Student: The target is the YchJ-like middle NTF2-like domain-containing protein from Campylobacterota.

Target sequence: MKCYCKSGLDFSECCEPILRVQKPATTALSLMRSRYSAYCLGDVNYLQATTHDHTWSDEELKFIQDWADNSLWQHLEIIESSDDIVEFKAYYIFDHVQHLHHERSTFIKINDMYKYVDGEIYEDKVKFTNNQKCICGSGVKYKRCCLPKLKK

Starting binder: DELERLKRRVRRVLRRNLDRVGEDDPDAILQVLMRNFREEVDRMPLTEEERRRFRRFLRLMYVAFFMEFYRRRRRRR

Structure prediction before any mutation:
């Protein structure tokens, strides 16, 4: 199956080995892609383990789990990547509303392993309509693609 | 301590605004509230790590507000 992170690679050749801790994420980009795949899978433990200074409260963990589990993750677009920066746009649906999460994230390499540090969130004025081609990249309109997949 | 009191105030302010917003667009109100809290924590005598942890907390609260807002909107329909 194609990787959740939209790299175009098979999951087994992209994020799966990193998520299963079979090999390290060797770049900030590969870590960020694996964290996106973790959101798609609801793997909050991985998200906590890959966050620098991961002392999250139970309440914070519960919110992240809820966000991951109740979103349909449509697409990931990489705007820029470097040794310690990844800027990306993550598109998802929560409660039948399409959202854009646009973030410029900072990463740190500790003992040859990347960790997420922090990020700046940008506000984008993006209009979503049912008649647009679906942002997931299927080539069909949203109303014929992702909209029917949503739970009632 | 002062940072934990601020976190509790953030939760309280967001909950209060969640009860008030109703059918209105939450984005404008949230952005003002988040900016004000960020500016407040930037004026506090904190380490950079403490500020980063607080900013991560704010991002989680921002998302939590949206999720609850849209859940309530669906229940009211």
């Amino acid at each position: 199956m194609k990787c959740y992170c939209k790299s175009g690679l098979d999951f087994s050749e992209c994020c799966e080995p990193i998520l299963r801790v079979q090999k390290p994420a060797t770049t900030a980009l590969s870590l960020m892609r694996s964290r996106y795949s973790a959101y798609c899978l609801g793997d909050v433990n991985y998200l906590q383990a890959t966050t620098h200074d991961h002392t999250w409260s139970d309440e914070e963990l519960k919110f992240i789990q809820d966000w991951a589990d109740n979103s349909l993750w449509q697409h990931l677009e990489i705007i820029e990547s470097s040794d310690d920066i990844v800027e990306f746009k993550a598109y998802y649906i929560f409660d039948h509303v399409q959202h854009l999460h646009h973030e410029r994230s900072t990463f740190i390499k500790i003992n040859d392993m990347y960790k997420y540090v922090d990020g700046e969130i940008y506000e984008d004025k993006v209009k979503f309509t049912n008649n647009q081609k679906c942002i997931c990249g299927s080539g069909v309109k949203y109303k014929r693609c992702c909209l029917p997949k949503l739970k009632k | 301590d002062e940072l934990e009191r601020l976190k509790r105030r953030v939760r309280r302010v967001l909950r209060r605004n969640l009860d008030r917003v109703g059918e209105d667009d939450p984005d404008a109100i949230l952005q003002v509230l988040m900016r004000n809290f960020r500016e407040e924590v930037d004026r506090m005598p904190l380490t950079e790590e403490e500020r980063r942890r607080f900013r991560r907390f704010l991002r989680l609260m921002y998302v939590a507000f949206f999720m609850e807002f849209y859940r309530r909107r669906r229940r009211r329909r």

Tutor: All structures and binding effects here are predicted by computer, not measured in a laboratory.

Student: What does R59Y do in the binder's third helix?

Tutor: Predicted affinity is essentially unchanged. Arginine hydrogen-bonds to target Y116 and the G119 backbone, whereas tyrosine bonds to H101, and both lie against I121. The exchange seems even, so the starting binder remains the reference, the best design so far.

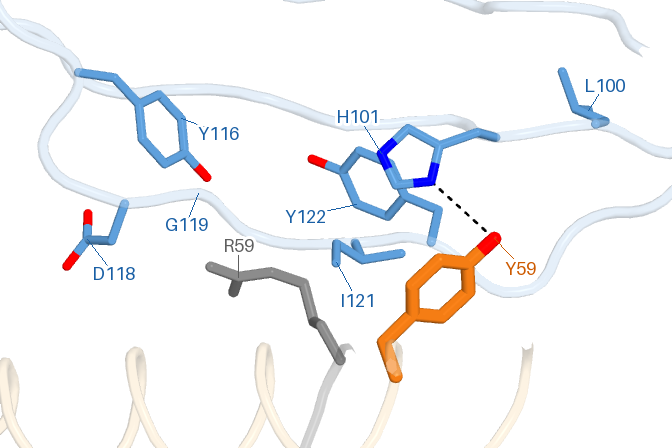
R59Y near target H101, Y116, G119 and I121, with the old side chain gray, the new one orange and target residues blue. These views use one predicted model apiece and draw its polar contacts as dashes; a bond that most other predictions lack is treated as absent in the text.

Student: What about R11H with R52H?

Tutor: Predicted affinity increases greatly, and this design becomes the reference. Binder H52 keeps arginine's contact with target V117 and adds a hydrogen bond to D118, while position 11, in the first helix, loses only a faint contact with target E59. Binder R38, R55 and R56 also gain contacts nearby. R52H is the likelier cause, but neither mutation is tested alone.

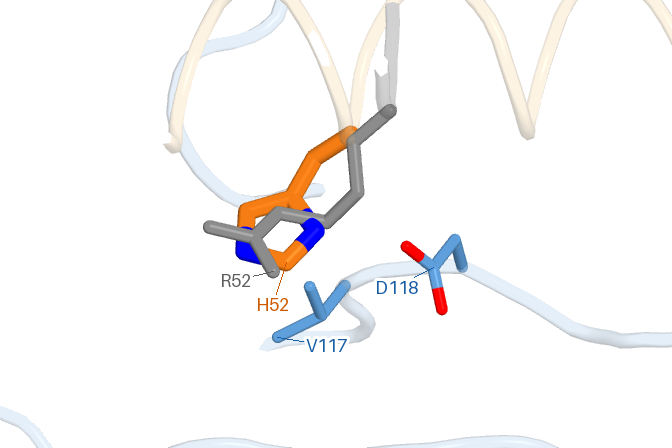
R52H beside target V117 and D118.

Student: And Y70L, later in the third helix?

Tutor: It is a much poorer predicted binder. Tyrosine rests against target V97 and H99, but leucine reaches only H99. The broad ring is probably needed to span both, so Y70 stays.

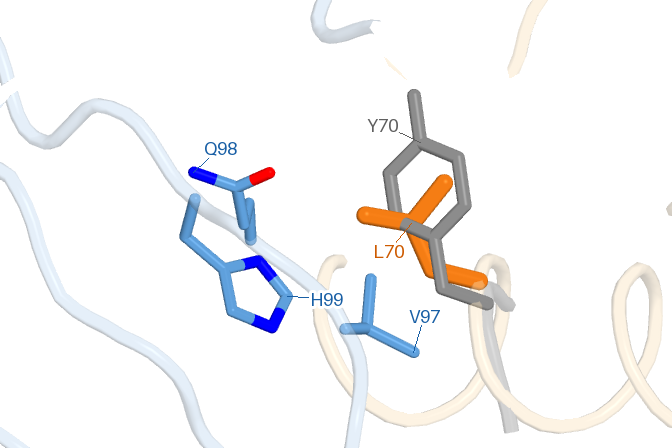
Y70L with target V97, Q98 and H99.

Student: How does R59H fare together with Y62R?

Tutor: The pair is predicted to be harmless, but no advance on the reference. Histidine gives up arginine's salt bridge to target E103 and hydrogen bonds to Y39 and Y116, bonding to the G119 backbone instead. Binder R62 stays against target I121 and adds a salt bridge to E123, which may compensate.

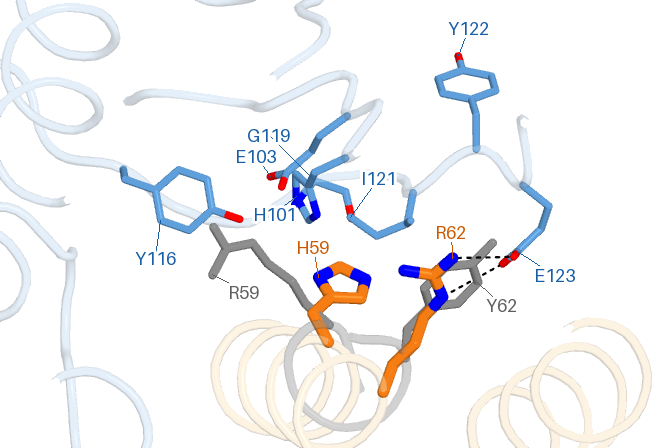
R59H and Y62R near target E103, Y116, G119, I121 and E123.

Student: What happens with R53H and R74N?

Tutor: Predicted affinity decreases, so both arginines stay. Binder R53 forms a salt bridge with target D53, and R74 with D95. Histidine instead hydrogen-bonds to target H54, and asparagine touches V97. These acidic loops likely prefer positive partners, though the cost cannot be divided between the mutations.

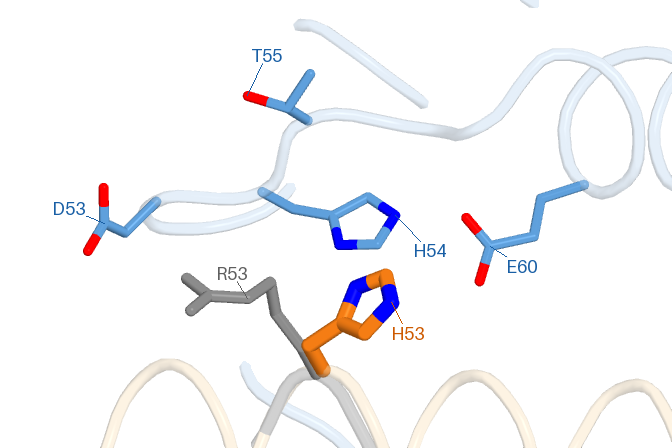
R53H near target D53 and H54.

Student: Suppose we combine R38K, in the second helix, with V63L.

Tutor: That is expected to hurt, and neither is kept. Lysine turns arginine's contact with target E120 into a salt bridge. Leucine keeps valine's contacts with target F63 and W67 and extends to H101. The extra bulk may shift the helix, since binder R55 loses its salt bridge to target D118, but this pair cannot settle the cause.

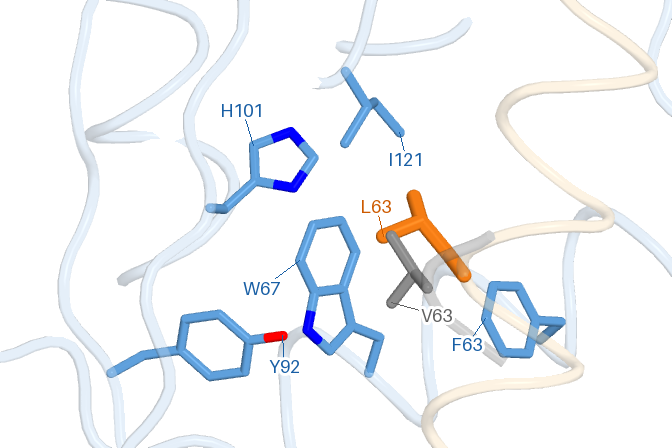
V63L among target F63, W67 and H101.

Student: What does the charge reversal R12E do?

Tutor: It makes no real predicted difference, and the reference stands. Neither side chain at this first-helix position has a lasting contact with the target, which probably explains the tolerance.

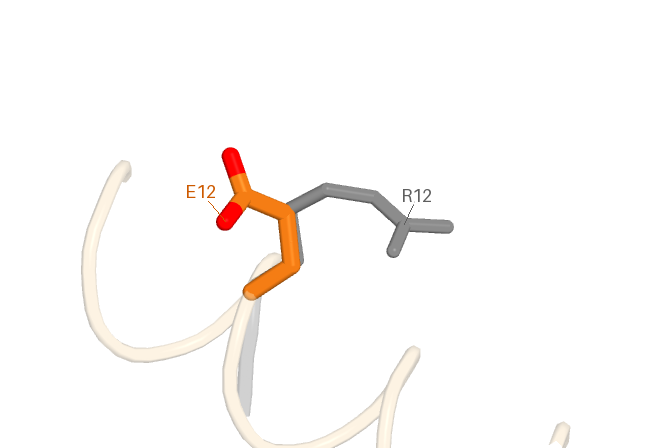
R12E, with no target residue close enough to show.

Student: And R38Q alone?

Tutor: It is a predicted loss, so R38 stays. Arginine reaches target E120, while the shorter, neutral glutamine finds no stable partner. Binder R59 also loses contacts with target Y39 and E103. Positive charge near E120 may help, although the R59H and Y62R design loses that contact without a net cost.

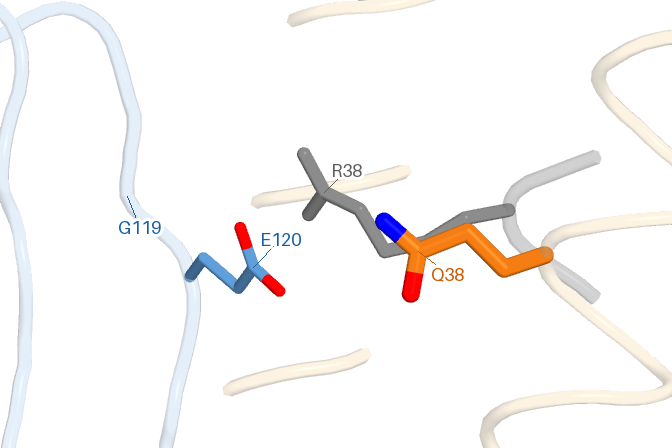
R38Q near target G119 and E120.

Student: What about R38N with R56L?

Tutor: Predicted affinity decreases sharply, and both are dropped. Asparagine also falls out of contact with target E120. Binder R56 nestles among target T51, Y116, V117 and D118 and hydrogen-bonds to the backbone of H52, D53 and V117. Leucine cannot make those side-chain bonds and touches only H54. Losing that network plausibly matters most, though both mutations may contribute.

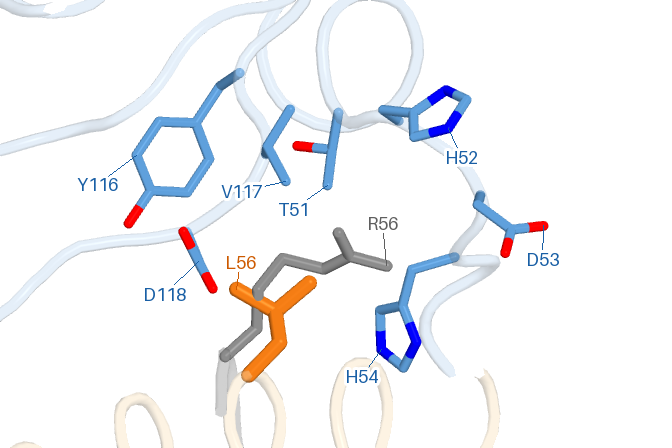
R56L among target T51 to H54 and Y116 to D118.

Student: How does Y62M compare with the reference?

Tutor: It is a poorer predicted binder and is set aside. Both side chains lie against target I121, so the direct contacts explain little. Binder R38 loses touch with target E120, but that also happens in the design containing Y62R, whose new salt bridge may offer compensation that methionine cannot.

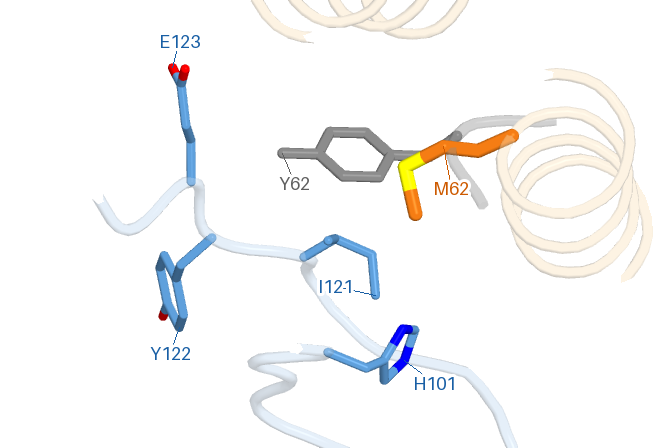
Y62M near target I121 and E123.

Student: And F57L with R59Q?

Tutor: Together they are predicted to be harmful, so the reference holds. Binder position 57 only grazes target E60 with either residue. Glutamine hydrogen-bonds to target E103 and Y116 but lacks arginine's salt bridge. Since other designs tolerate losing R59, the smaller residue at 57 could be responsible, but the contacts leave this open.

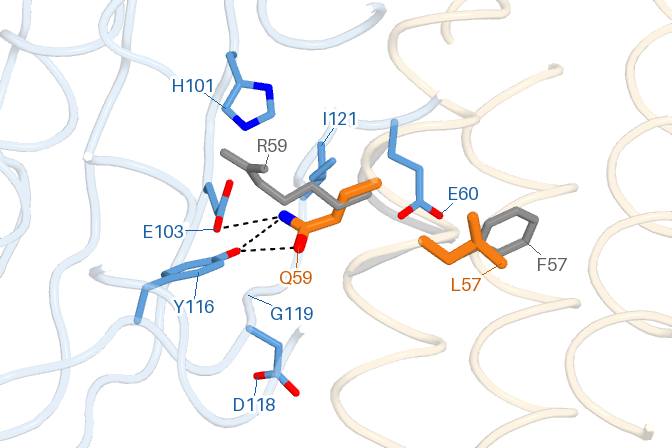
F57L and R59Q near target E60, E103, Y116 and I121.

Student: What does L60F do in the middle of the third helix?

Tutor: It brings a large predicted loss, and L60 stays. Leucine fits against target E60, F63 and I64, whereas phenylalanine loses I64. The rigid ring is also hydrophobic, so the problem is probably its shape against this target helix.

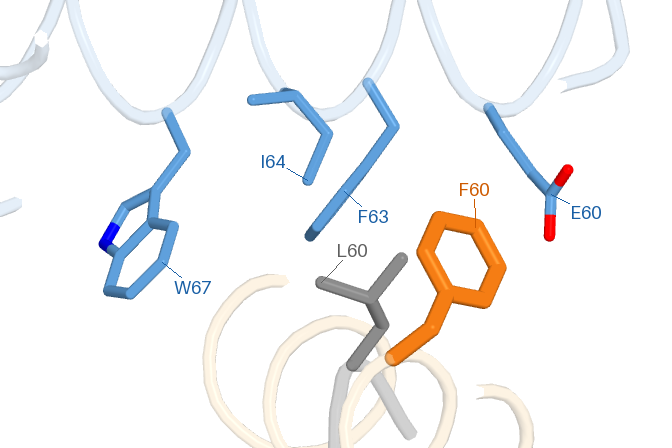
L60F against target E60, F63, I64 and W67.

Student: What happens with E49A and R59G?

Tutor: Predicted affinity holds steady, and the reference is retained. Glycine removes all of R59's side-chain bonds, leaving a faint contact with target I121. Alanine removes a negative charge beside target D53, and binder R53 gains a hydrogen bond to that residue's backbone. Either R59 contributes less than its contacts suggest, or E49A offsets its loss.

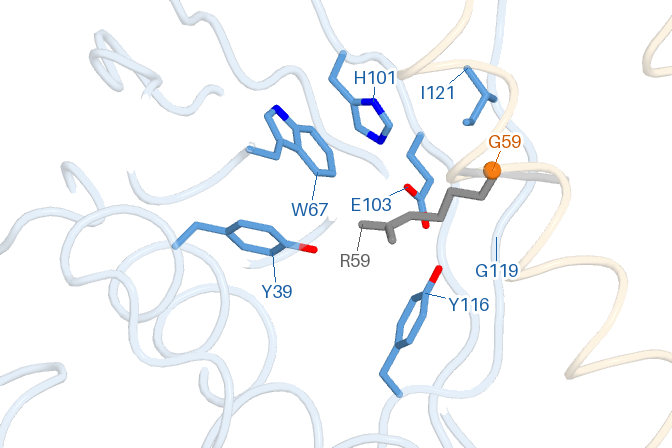
R59G near target Y39, E103, Y116 and I121.

Student: And lysine at two sites, R38K and R59K?

Tutor: The pair is predicted to be harmless, without displacing the reference. Binder K38 forms a salt bridge with target E120, and K59 preserves the E103 salt bridge and Y116 hydrogen bond. Lysine seems an adequate substitute, which points to V63L as the likelier problem in the earlier R38K design.

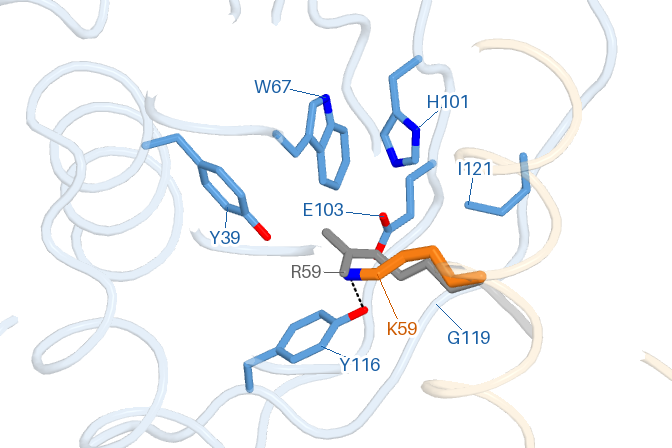
R59K near target H101, E103, Y116 and I121.

Student: What about R56E with F57E?

Tutor: This is expected to hurt badly, and neither is kept. The binder has no reliably predicted placement, so its new contacts cannot be read. Glutamate cannot donate R56's hydrogen bonds to the target backbone, and the pair brings negative charge toward target D118 and E60, the residue that binder F57 brushes. Either could contribute.

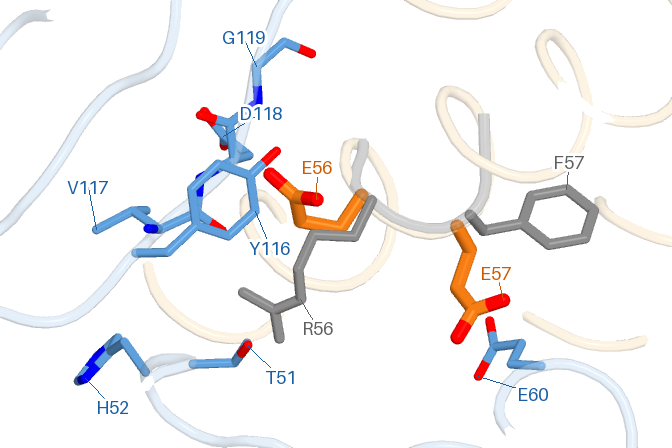
R56E and F57E laid onto the earlier design's pose, near target H52, E60, V117 and D118.

Student: How does F66I fare?

Tutor: It is a better predicted binder and becomes the reference. Both residues only skim target H99, so the direct contact does not explain the gain. Elsewhere, binder R38 gains a salt bridge to target E120, R71 meets F94, and binder D27 is no longer so close to the like charge of target E123. The binder may settle a little differently.

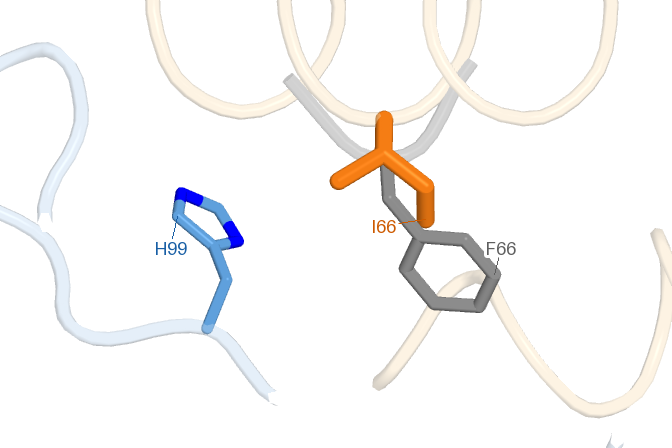
F66I beside target H99.

Student: And N36R with R75A?

Tutor: There is neither a predicted gain nor a loss, so the reference stands. These positions, in the second and third helices, make no persistent target contact before or after. Binder R71 loses touch with target F94, at no apparent cost.

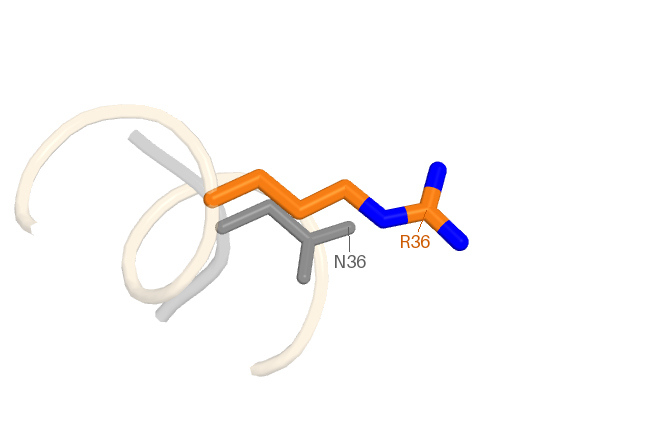
N36R, with no target residue near enough to show.

Student: What do H52Y and R56M do?

Tutor: Predicted affinity decreases steeply, and both are discarded. Tyrosine trades histidine's hydrogen bond to target D118 for bonds to the backbone of target H52 and V117, which binder R56 serves in the reference. Methionine touches target H54 and Y116 but makes none of arginine's bonds. Every design replacing R56 fares much worse, though each carries another mutation too.

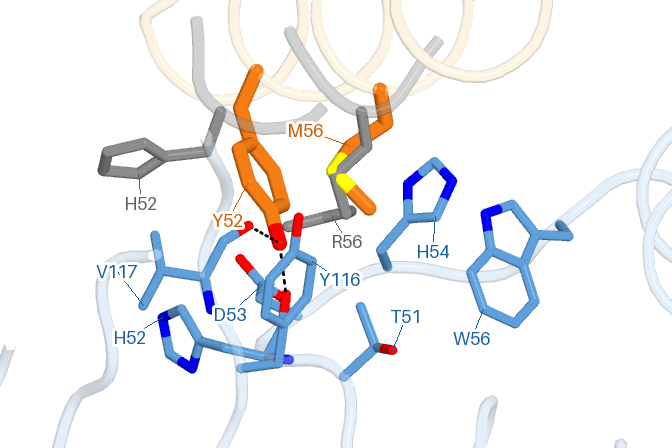
H52Y and R56M near target H52, H54, Y116 and V117.

Student: And E49D with V63R?

Tutor: They give a large predicted loss and are not kept. Aspartate hydrogen-bonds to target H52 but brings like charge close to D53. Arginine keeps valine's contacts with target F63 and W67 and adds hydrogen bonds to Y92 and H101. Those bonds may not repay fitting a long, charged side chain into an aromatic patch, although E49D could share the blame.

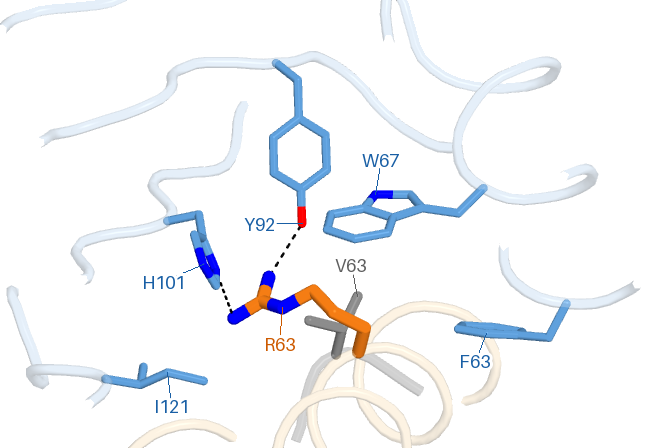
V63R among target F63, W67, Y92 and H101.

Student: Which design is best overall, and what does this target want?

Tutor: The best carries R11H, R52H and F66I. It is a far better predicted binder than the start, with a confidently modelled interface.

Final binder: DELERLKRRVHRVLRRNLDRVGEDDPDAILQVLMRNFREEVDRMPLTEEERHRFRRFLRLMYVAFIMEFYRRRRRRR

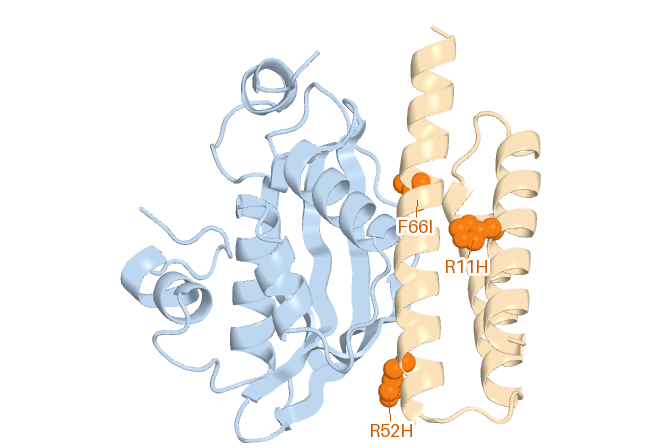
The final complex, with the target pale blue, the binder pale orange and side chains that differ from the start as orange spheres.

Tutor: The predictions favor a third helix with a hydrophobic middle and positive flanks. Binder L60 and V63 suit the target's F63, I64 and W67 patch as compact aliphatic residues, with A64 and M67 alongside. Y70 supplies a ring spanning target V97 and H99. Position 62 does better with tyrosine than methionine, and 66 with isoleucine than phenylalanine.

Among the polar positions, the predictions favor binder R56 for bonding to the target backbone, and probably histidine at 52 beside target D118. They also favor positive residues at binder 38, 53 and 74, facing target E120, D53 and D95. Position 59 is fairly permissive despite its contacts, and 12, 36 and 75 appear tolerant.

The changes to avoid, on these predictions, are replacing R56, shrinking Y70, putting a ring at 60 and, less certainly, enlarging V63 or adding negative charge near the target's acidic residues.